Designing a nanobody against a Salinimonas Hpt domain

A helical protein surface that mixes hydrophobic and charged side chains poses a double problem: a binder has to cover the greasy patches without stripping water from polar groups that it cannot partner. The surface here belonged to an Hpt domain-containing protein from Salinimonas, and the binder was a nanobody of 113 residues. All structures, and every gain, loss or lack of change, were computed rather than measured.

Target sequence: MSDTPITFNREGALQRLMNNETLLNRILEIFFGQAETRLSDIRQDIQQGRYSDAQATTHGLKGSAGEVGAERLHRCLGDLEKALKENSAQAEELYKVAVVEYQQFSQQAR

Starting nanobody: DVQLVESGGGLVQPGGSLRLSCAASESILDIFLLAWYRQGPGEQRELVAVIIGEDSTVYADSVKGRFTISRDNAKNMVYLLMSNLRPEDTAVYYCNRGSLEPWGQGTQVTVSS

The predicted pose of the binder on its target:
């Protein structure tokens, strides 16, 4: 496991899936089918002050990101989740960072 | 952290059926990937079936058409329905979240005349 998170740890994700390439591709397809809706819901909830709802969605997306090897996105979503739990004003900026990391992951994994 | 406990194994004849259960210590509603693995005598652990999200499933070629994975979010359970069992299905079966340690005790399935 790398000490520094990277955008897409394909090898780590494959190892967790017993080197099944077809399964990894299927999991990535499902991840991308859900992720943009979840990010949109998080944004809307932050904008409406619904930090508890945003936190719950962020928690789920964070778990999925870890499973698909999106290490930088996983870290960013962890930071965002913490900010949401604390009702921190940093949540909006951390959301923007997460969107950037999602886009970088999408570019590498699609 | 979610603990997953396997049960439902046993001795069954070739051609028989068995349903394995995996009980979770907490809600599985937001768990993205749940899977069954197995390890036969002297073999490495191998992936058997995966459920992704609510109802997307993937199976190893050796069990496709015979095994069915499902999840019950209300009961926090994952199931593996095994039918038309063969001696080569003999193994300890494990439930896990994408091959993450620690592994449970597993549940032994033995298919023998």
């Amino acid at each position: 496991m790398s000490d520094t998170p990277i955008t897409f740890n394909r090898e780590g994700a494959l190892q967790r899936l017993m080197n099944n390439e077809t399964l990894l591709n299927r999991i990535l397809e499902i991840f991308f089918g859900q992720a943009e809706t979840r990010l949109s819901d998080i944004r809307q909830d932050i904008q409406q002050g619904r930090y508890s709802d945003a936190q719950a969605t962020t928690h789920g997306l964070k778990g999925s990101a870890g499973e698909v090897g999106a290490e930088r996105l996983h870290r960013c979503l962890g930071d965002l989740e913490k900010a949401l739990k604390e009702n921190s004003a940093q949540a909006e900026e951390l959301y923007k960072v997460a969107v950037v990391e999602y886009q970088q992951f999408s570019q590498q994994a699609r | 952290d979610v603990q997953l406990v396997e049960s439902g194994g046993g001795l069954v004849q070739p051609g028989g059926s068995l349903r394995l259960s995996c009980a979770a210590s907490e809600s599985i509603l937001d768990i993205f990937l749940l899977a069954w693995y197995r390890q036969g005598p002297g073999e490495q652990r191998e992936l058997v079936a995966v459920i992704i999200g609510e109802d997307s499933t993937v199976y190893a070629d050796s069990v496709k058409g015979r095994f069915t994975i499902s999840r019950d979010n209300a009961k926090n359970m994952v199931y593996l329905l095994m039918s038309n069992l063969r001696p080569e299905d003999t193994a300890v079966y494990y439930c896990n979240r994408g091959s993450l340690e620690p592994w449970g005790q597993g549940t032994q399935v033995t298919v023998s005349s």

Residues are numbered sequentially along each chain, without an antibody numbering scheme. Every edit was made in the nanobody, and each variant was built on the running best and compared with it.

V50S, in CDR2, was disfavored by the calculation. It exchanged a small hydrophobic side chain for a polar one, but neither the starting design nor the variant could be placed reliably on the target, so no contact explained the loss.

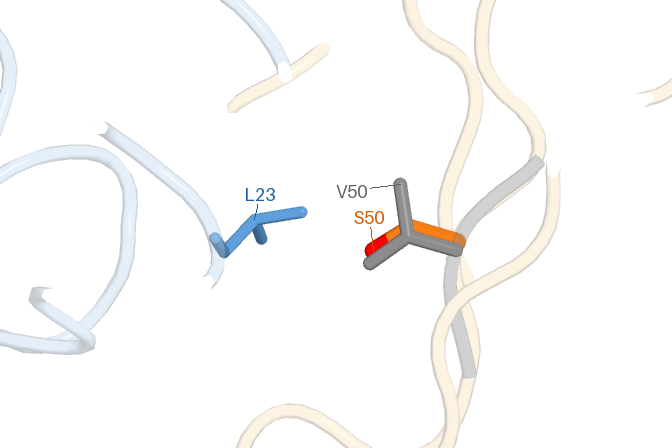
V50S near target L23, with the old side chain in gray, the new one in orange and the target in blue. Only one of the repeated predictions is pictured each time, with dashes for its possible hydrogen bonds; the text counts only contacts that most of the models share.

L33P, in CDR1, was predicted to diminish binding. The binding mode remained uncertain. Proline removes a backbone hydrogen-bond donor and restricts the chain, which may not have suited this loop.

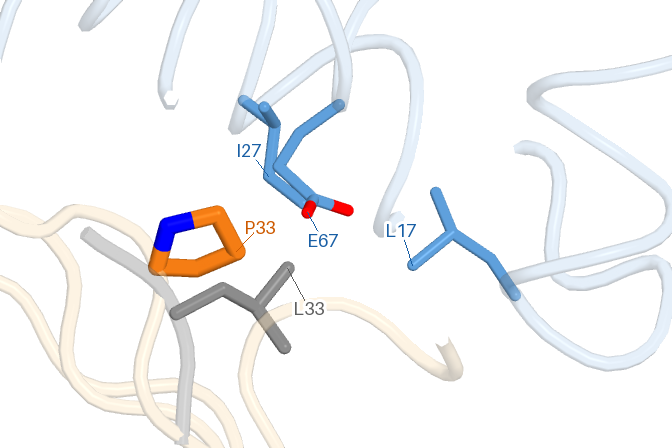
L33P with target L17, I27 and E67.

F32Y, next door, was predicted to be harmless but no help. The model now settled into a defined arrangement, with the tyrosine against target I27, S64 and E67, yet the starting design remained the running best.

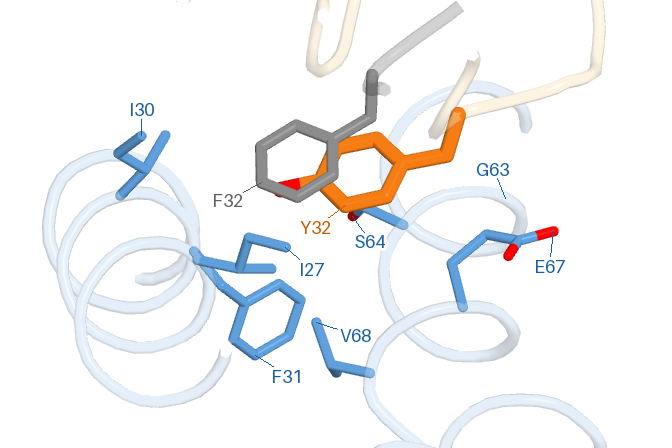
F32Y among target residues including I27, S64 and E67.

G98N, in CDR3, gave a large predicted gain. Where the glycine design had lacked a dependable placement, the asparagine lay against target R16 and E67 and hydrogen-bonded to the glutamate. A neutral amide can donate to a carboxylate without repelling a nearby arginine, which plausibly helped anchor the loop. This variant became the running best.

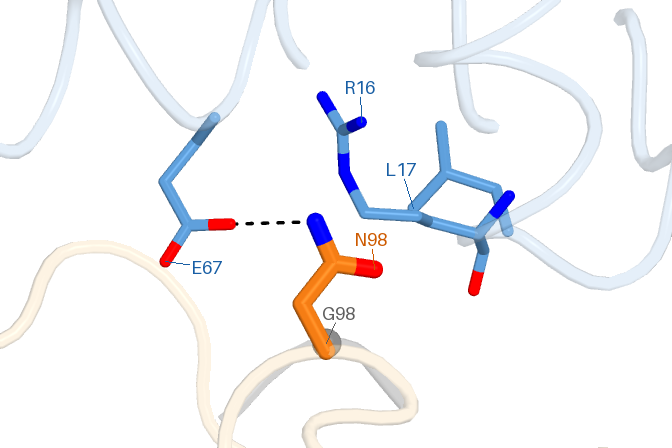
G98N with target R16, L17 and E67.

S99L, also in CDR3, came out as a predicted loss. The serine had hydrogen-bonded to the backbone of target R16, whereas leucine could only rest against that residue. Binder D30 gained a contact with target H59, and binder R97 a salt bridge to target E67, but these apparently did not compensate.

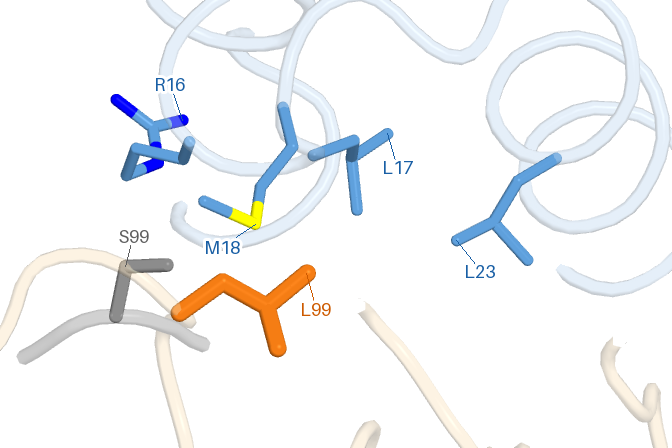
S99L beside target R16, L17, M18 and L23.

L100R was predicted to boost binding greatly. This CDR3 leucine had made no consistent contact, while the arginine formed a salt bridge with target E67. An idle hydrophobic side chain had thus become a complementary charge, the likely source of the gain, and the edit was kept.

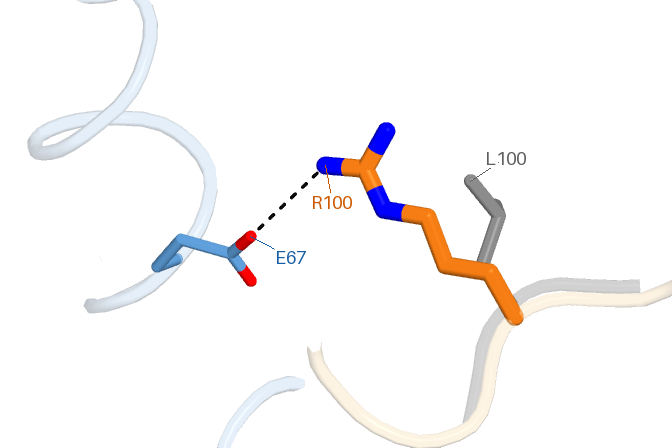
L100R and target E67.

The calculation favored V58W, in CDR2. Valine had touched only target L23, and the broader indole covered both L23 and N20. Binder L33 also came to lie against target I27 and E67, so the benefit may have combined extra buried surface with better seating of CDR1. The edit joined G98N and L100R in the running best.

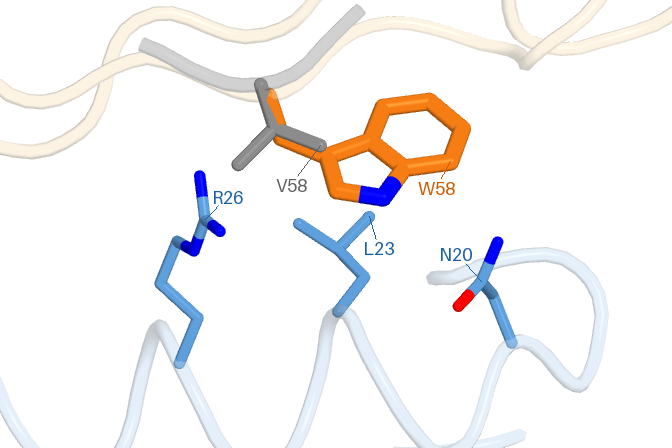
V58W with target N20, L23 and R26.

F32L, S56N and S99T, one edit in each CDR, together produced a large predicted loss. Binder F32 had contacted target I27, I30, F31, S64 and E67, and leucine retained all but E67. N56 stayed against target I30 and added a hydrogen bond to R26, while T99 only grazed target R16, without serine's bond to its backbone. Elsewhere, binder D30 gained a salt bridge to target R38, binder L33 traded its packing against E67 for a backbone hydrogen bond, and binder N98 lost its bond to E67. The disturbance around that glutamate may have outweighed the new polar contacts, though no single edit could be blamed.

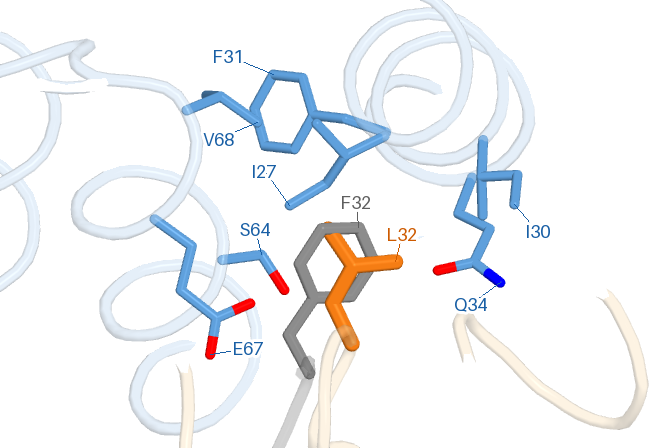
F32L among target residues including I27, I30, F31, S64 and E67.

T57V, in CDR2, left predicted binding essentially unchanged. Both residues hydrogen-bonded to target R26 through their own backbone, which probably explained why the hydroxyl was dispensable. Contacts from binder V50 to target L23 and from binder W58 to target N20 dropped out at no evident cost. The edit was not retained.

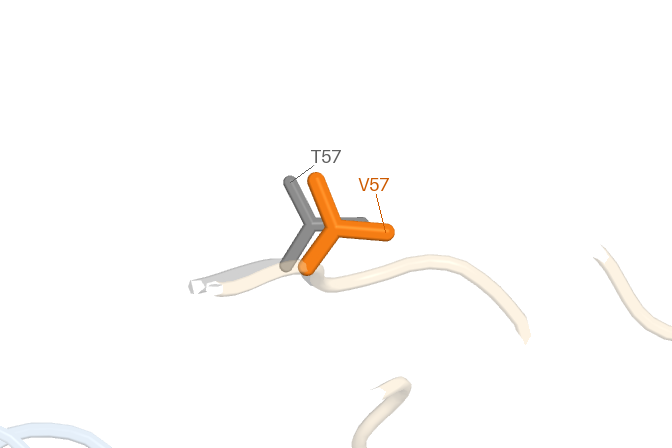
T57V, with no target residue close enough to be drawn.

The CDR1 combination of D30N, F32H and L33Y was strongly disfavored by the calculation. N30 still touched target G60 but no longer H59. H32 stayed against target I30, F31 and S64, with hydrogen bonds to the I27 backbone and, through its own backbone, to E67. Y33 added target L17 and another backbone bond to E67, and binder L47 reached target M18. However, binder N98 again lost its hydrogen bond to E67. That loss, or the cost of burying more polar rings on a hydrophobic patch, could have been responsible, but the three edits were not separated.

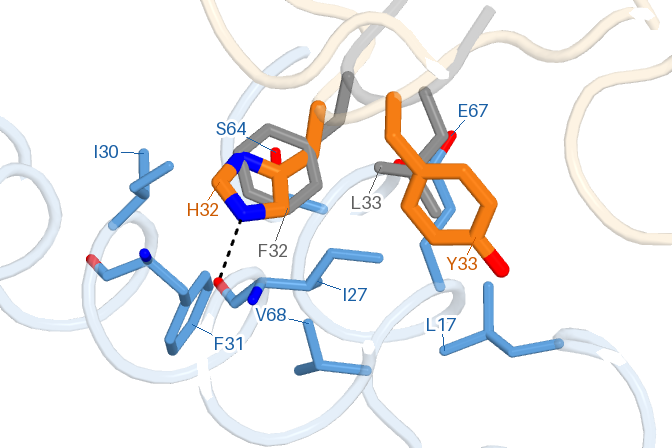
F32H and L33Y with target residues including L17, I27, I30, F31 and E67.

L33I was neutral in the calculation. Isoleucine met target I27 and E67 just as leucine had, suggesting that either branching pattern fitted. The running best stayed as it was.

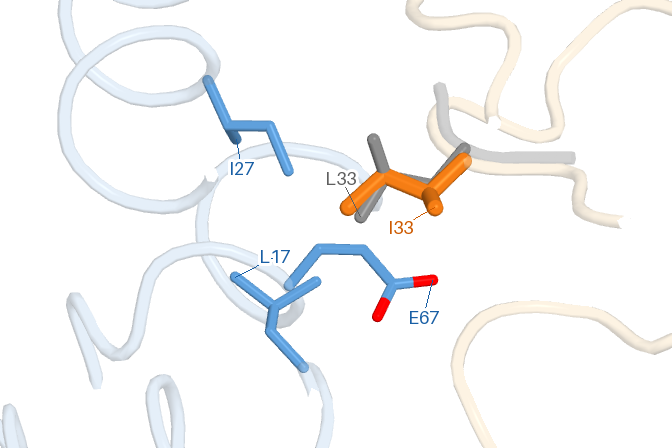
L33I beside target L17, I27 and E67.

N98L was predicted to be harmful. Leucine kept the contact with target R16 and picked up L17, but gave up E67 and its hydrogen bond, while binder V50 parted from target L23. Because leucine and asparagine are similar in size, this pointed to the amide as the useful feature at position 98.

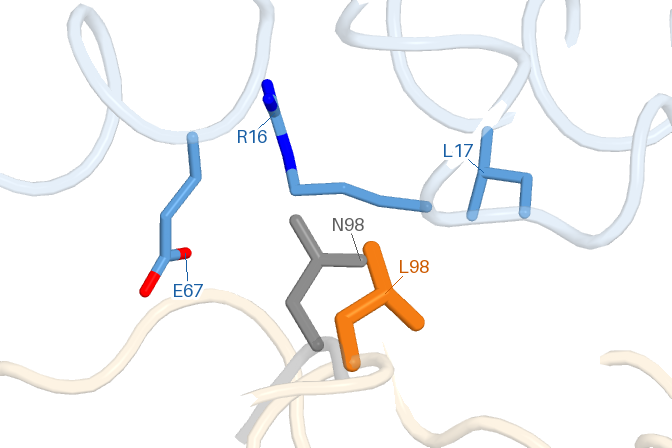
N98L with target R16, L17 and E67.

I52L, in CDR2, was predicted to diminish binding sharply. Both isomers touched target I27 and I30, so their own contacts did not explain the result. Nearby, however, binder F32 lost target F31 and binder L33 lost target I27. The beta-branched isoleucine may have supported the fit of CDR1 in a way that leucine could not.

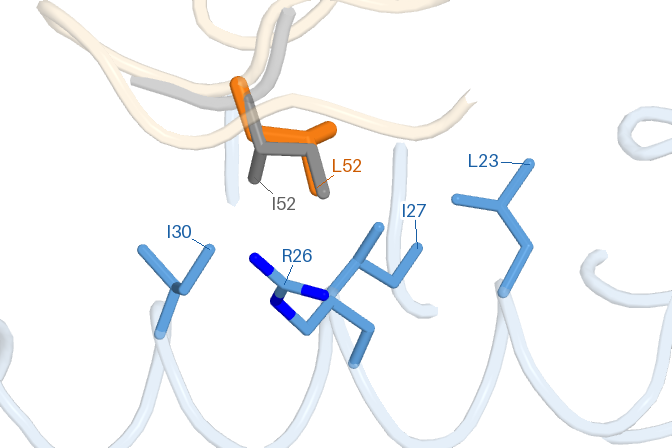
I52L with target L23, R26, I27 and I30.

L33H brought a large predicted loss. Histidine preserved the contacts with target I27 and E67 and hydrogen-bonded to the glutamate through both backbone and side chain, but the bond from binder N98 to E67 disappeared. The new bonds may have competed with the existing one while placing a polar ring against hydrophobic I27.

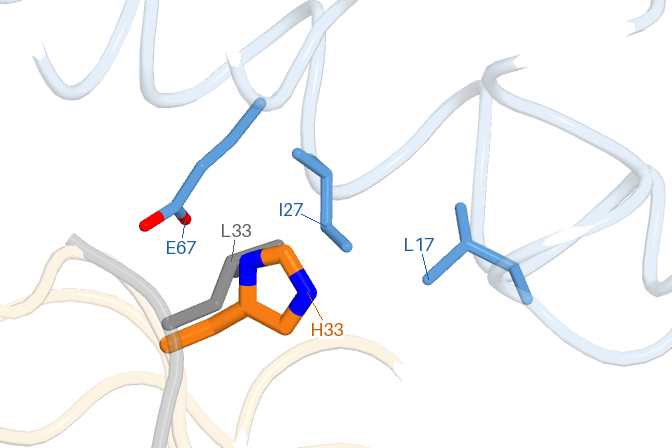
L33H near target L17, I27 and E67.

D30F made no appreciable difference to predicted binding and was not carried forward. Aspartate and phenylalanine both lay against target H59 and G60. That such different residues fared alike suggested that this part of CDR1 asked little of its side chain.

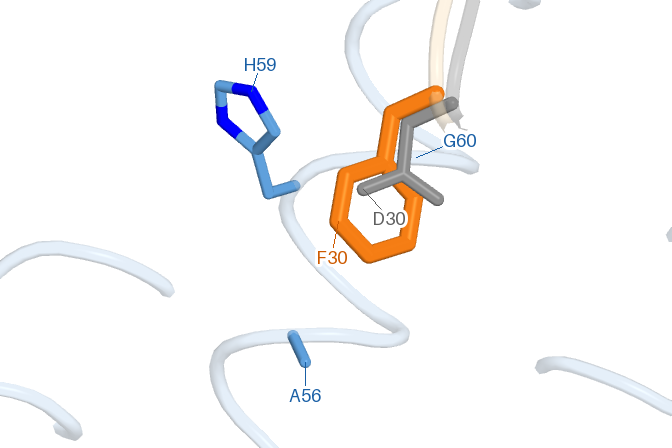
D30F with target A56, H59 and G60.

The calculation heavily disfavored L33G. Leucine had spanned target I27 and E67, and with glycine the nanobody could no longer be positioned with any certainty. Removing the side chain probably left a gap and loosened the loop.

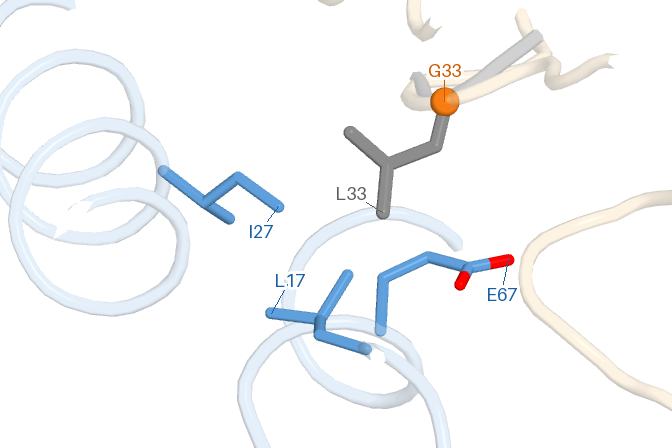
L33G with target L17, I27 and E67.

L33I, S56G and S99N together were predicted to be helpful, and all three were kept. I33 maintained the contacts with target I27 and E67. Binder S56 had rested on target I30, whereas G56 only skimmed R26 and I30. N99 brushed target Q15, R16 and M18 without serine's hydrogen bond, and binder N98 no longer leaned on R16. These lighter contacts did not explain the gain. L33I alone had been neutral, which implicated the other edits or the combination. The result also showed that the bond from S99 was dispensable here, so its loss may not have been the whole story for S99L.

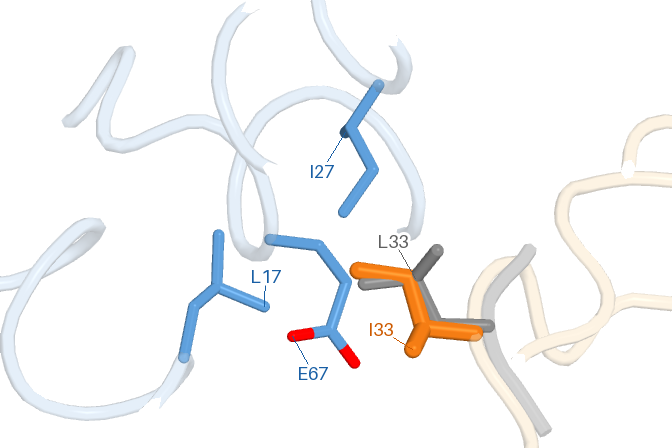
L33I alongside target L17, I27 and E67.

That variant was the best overall, carrying L33I, S56G, V58W, G98N, S99N and L100R. It showed a large predicted gain over the start and had a confidently modelled interface.

Final nanobody: DVQLVESGGGLVQPGGSLRLSCAASESILDIFILAWYRQGPGEQRELVAVIIGEDGTWYADSVKGRFTISRDNAKNMVYLLMSNLRPEDTAVYYCNRNNREPWGQGTQVTVSS

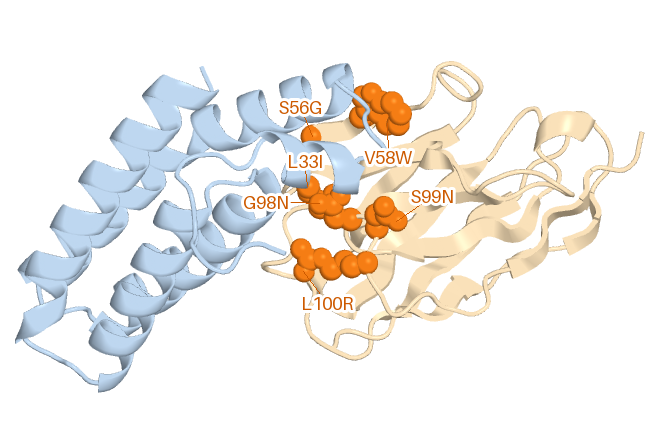
The whole final complex, with the target in pale blue, the binder in pale orange and the side chains that differ from the start as orange spheres.

Against this target, the predictions favored a binder that combined specific partners for E67 with closely fitted hydrophobic packing. In CDR3, that meant an amide at position 98 and a positive side chain at 100, even though R100 also sat near the like charge of target R16. Around target I27 and I30, it meant phenylalanine at binder position 32 (tyrosine was tolerated in the starting design), leucine or isoleucine at 33, and isoleucine at 52. A broad aromatic at 58 covered target N20 and L23. Binder V50 against target L23, framework Y37 against target M18 and the backbone of residue 57 bonded to target R26 filled out the interface, with the side chains at 30 and 57 tolerating the substitutions tried.

The predictions argued against glycine, proline or histidine at 33, serine at 50, and leucine at 52, 98 or 99. They also warned against collecting new hydrogen bonds at the expense of the one between binder N98 and target E67, since every variant that lost it was predicted to bind less well.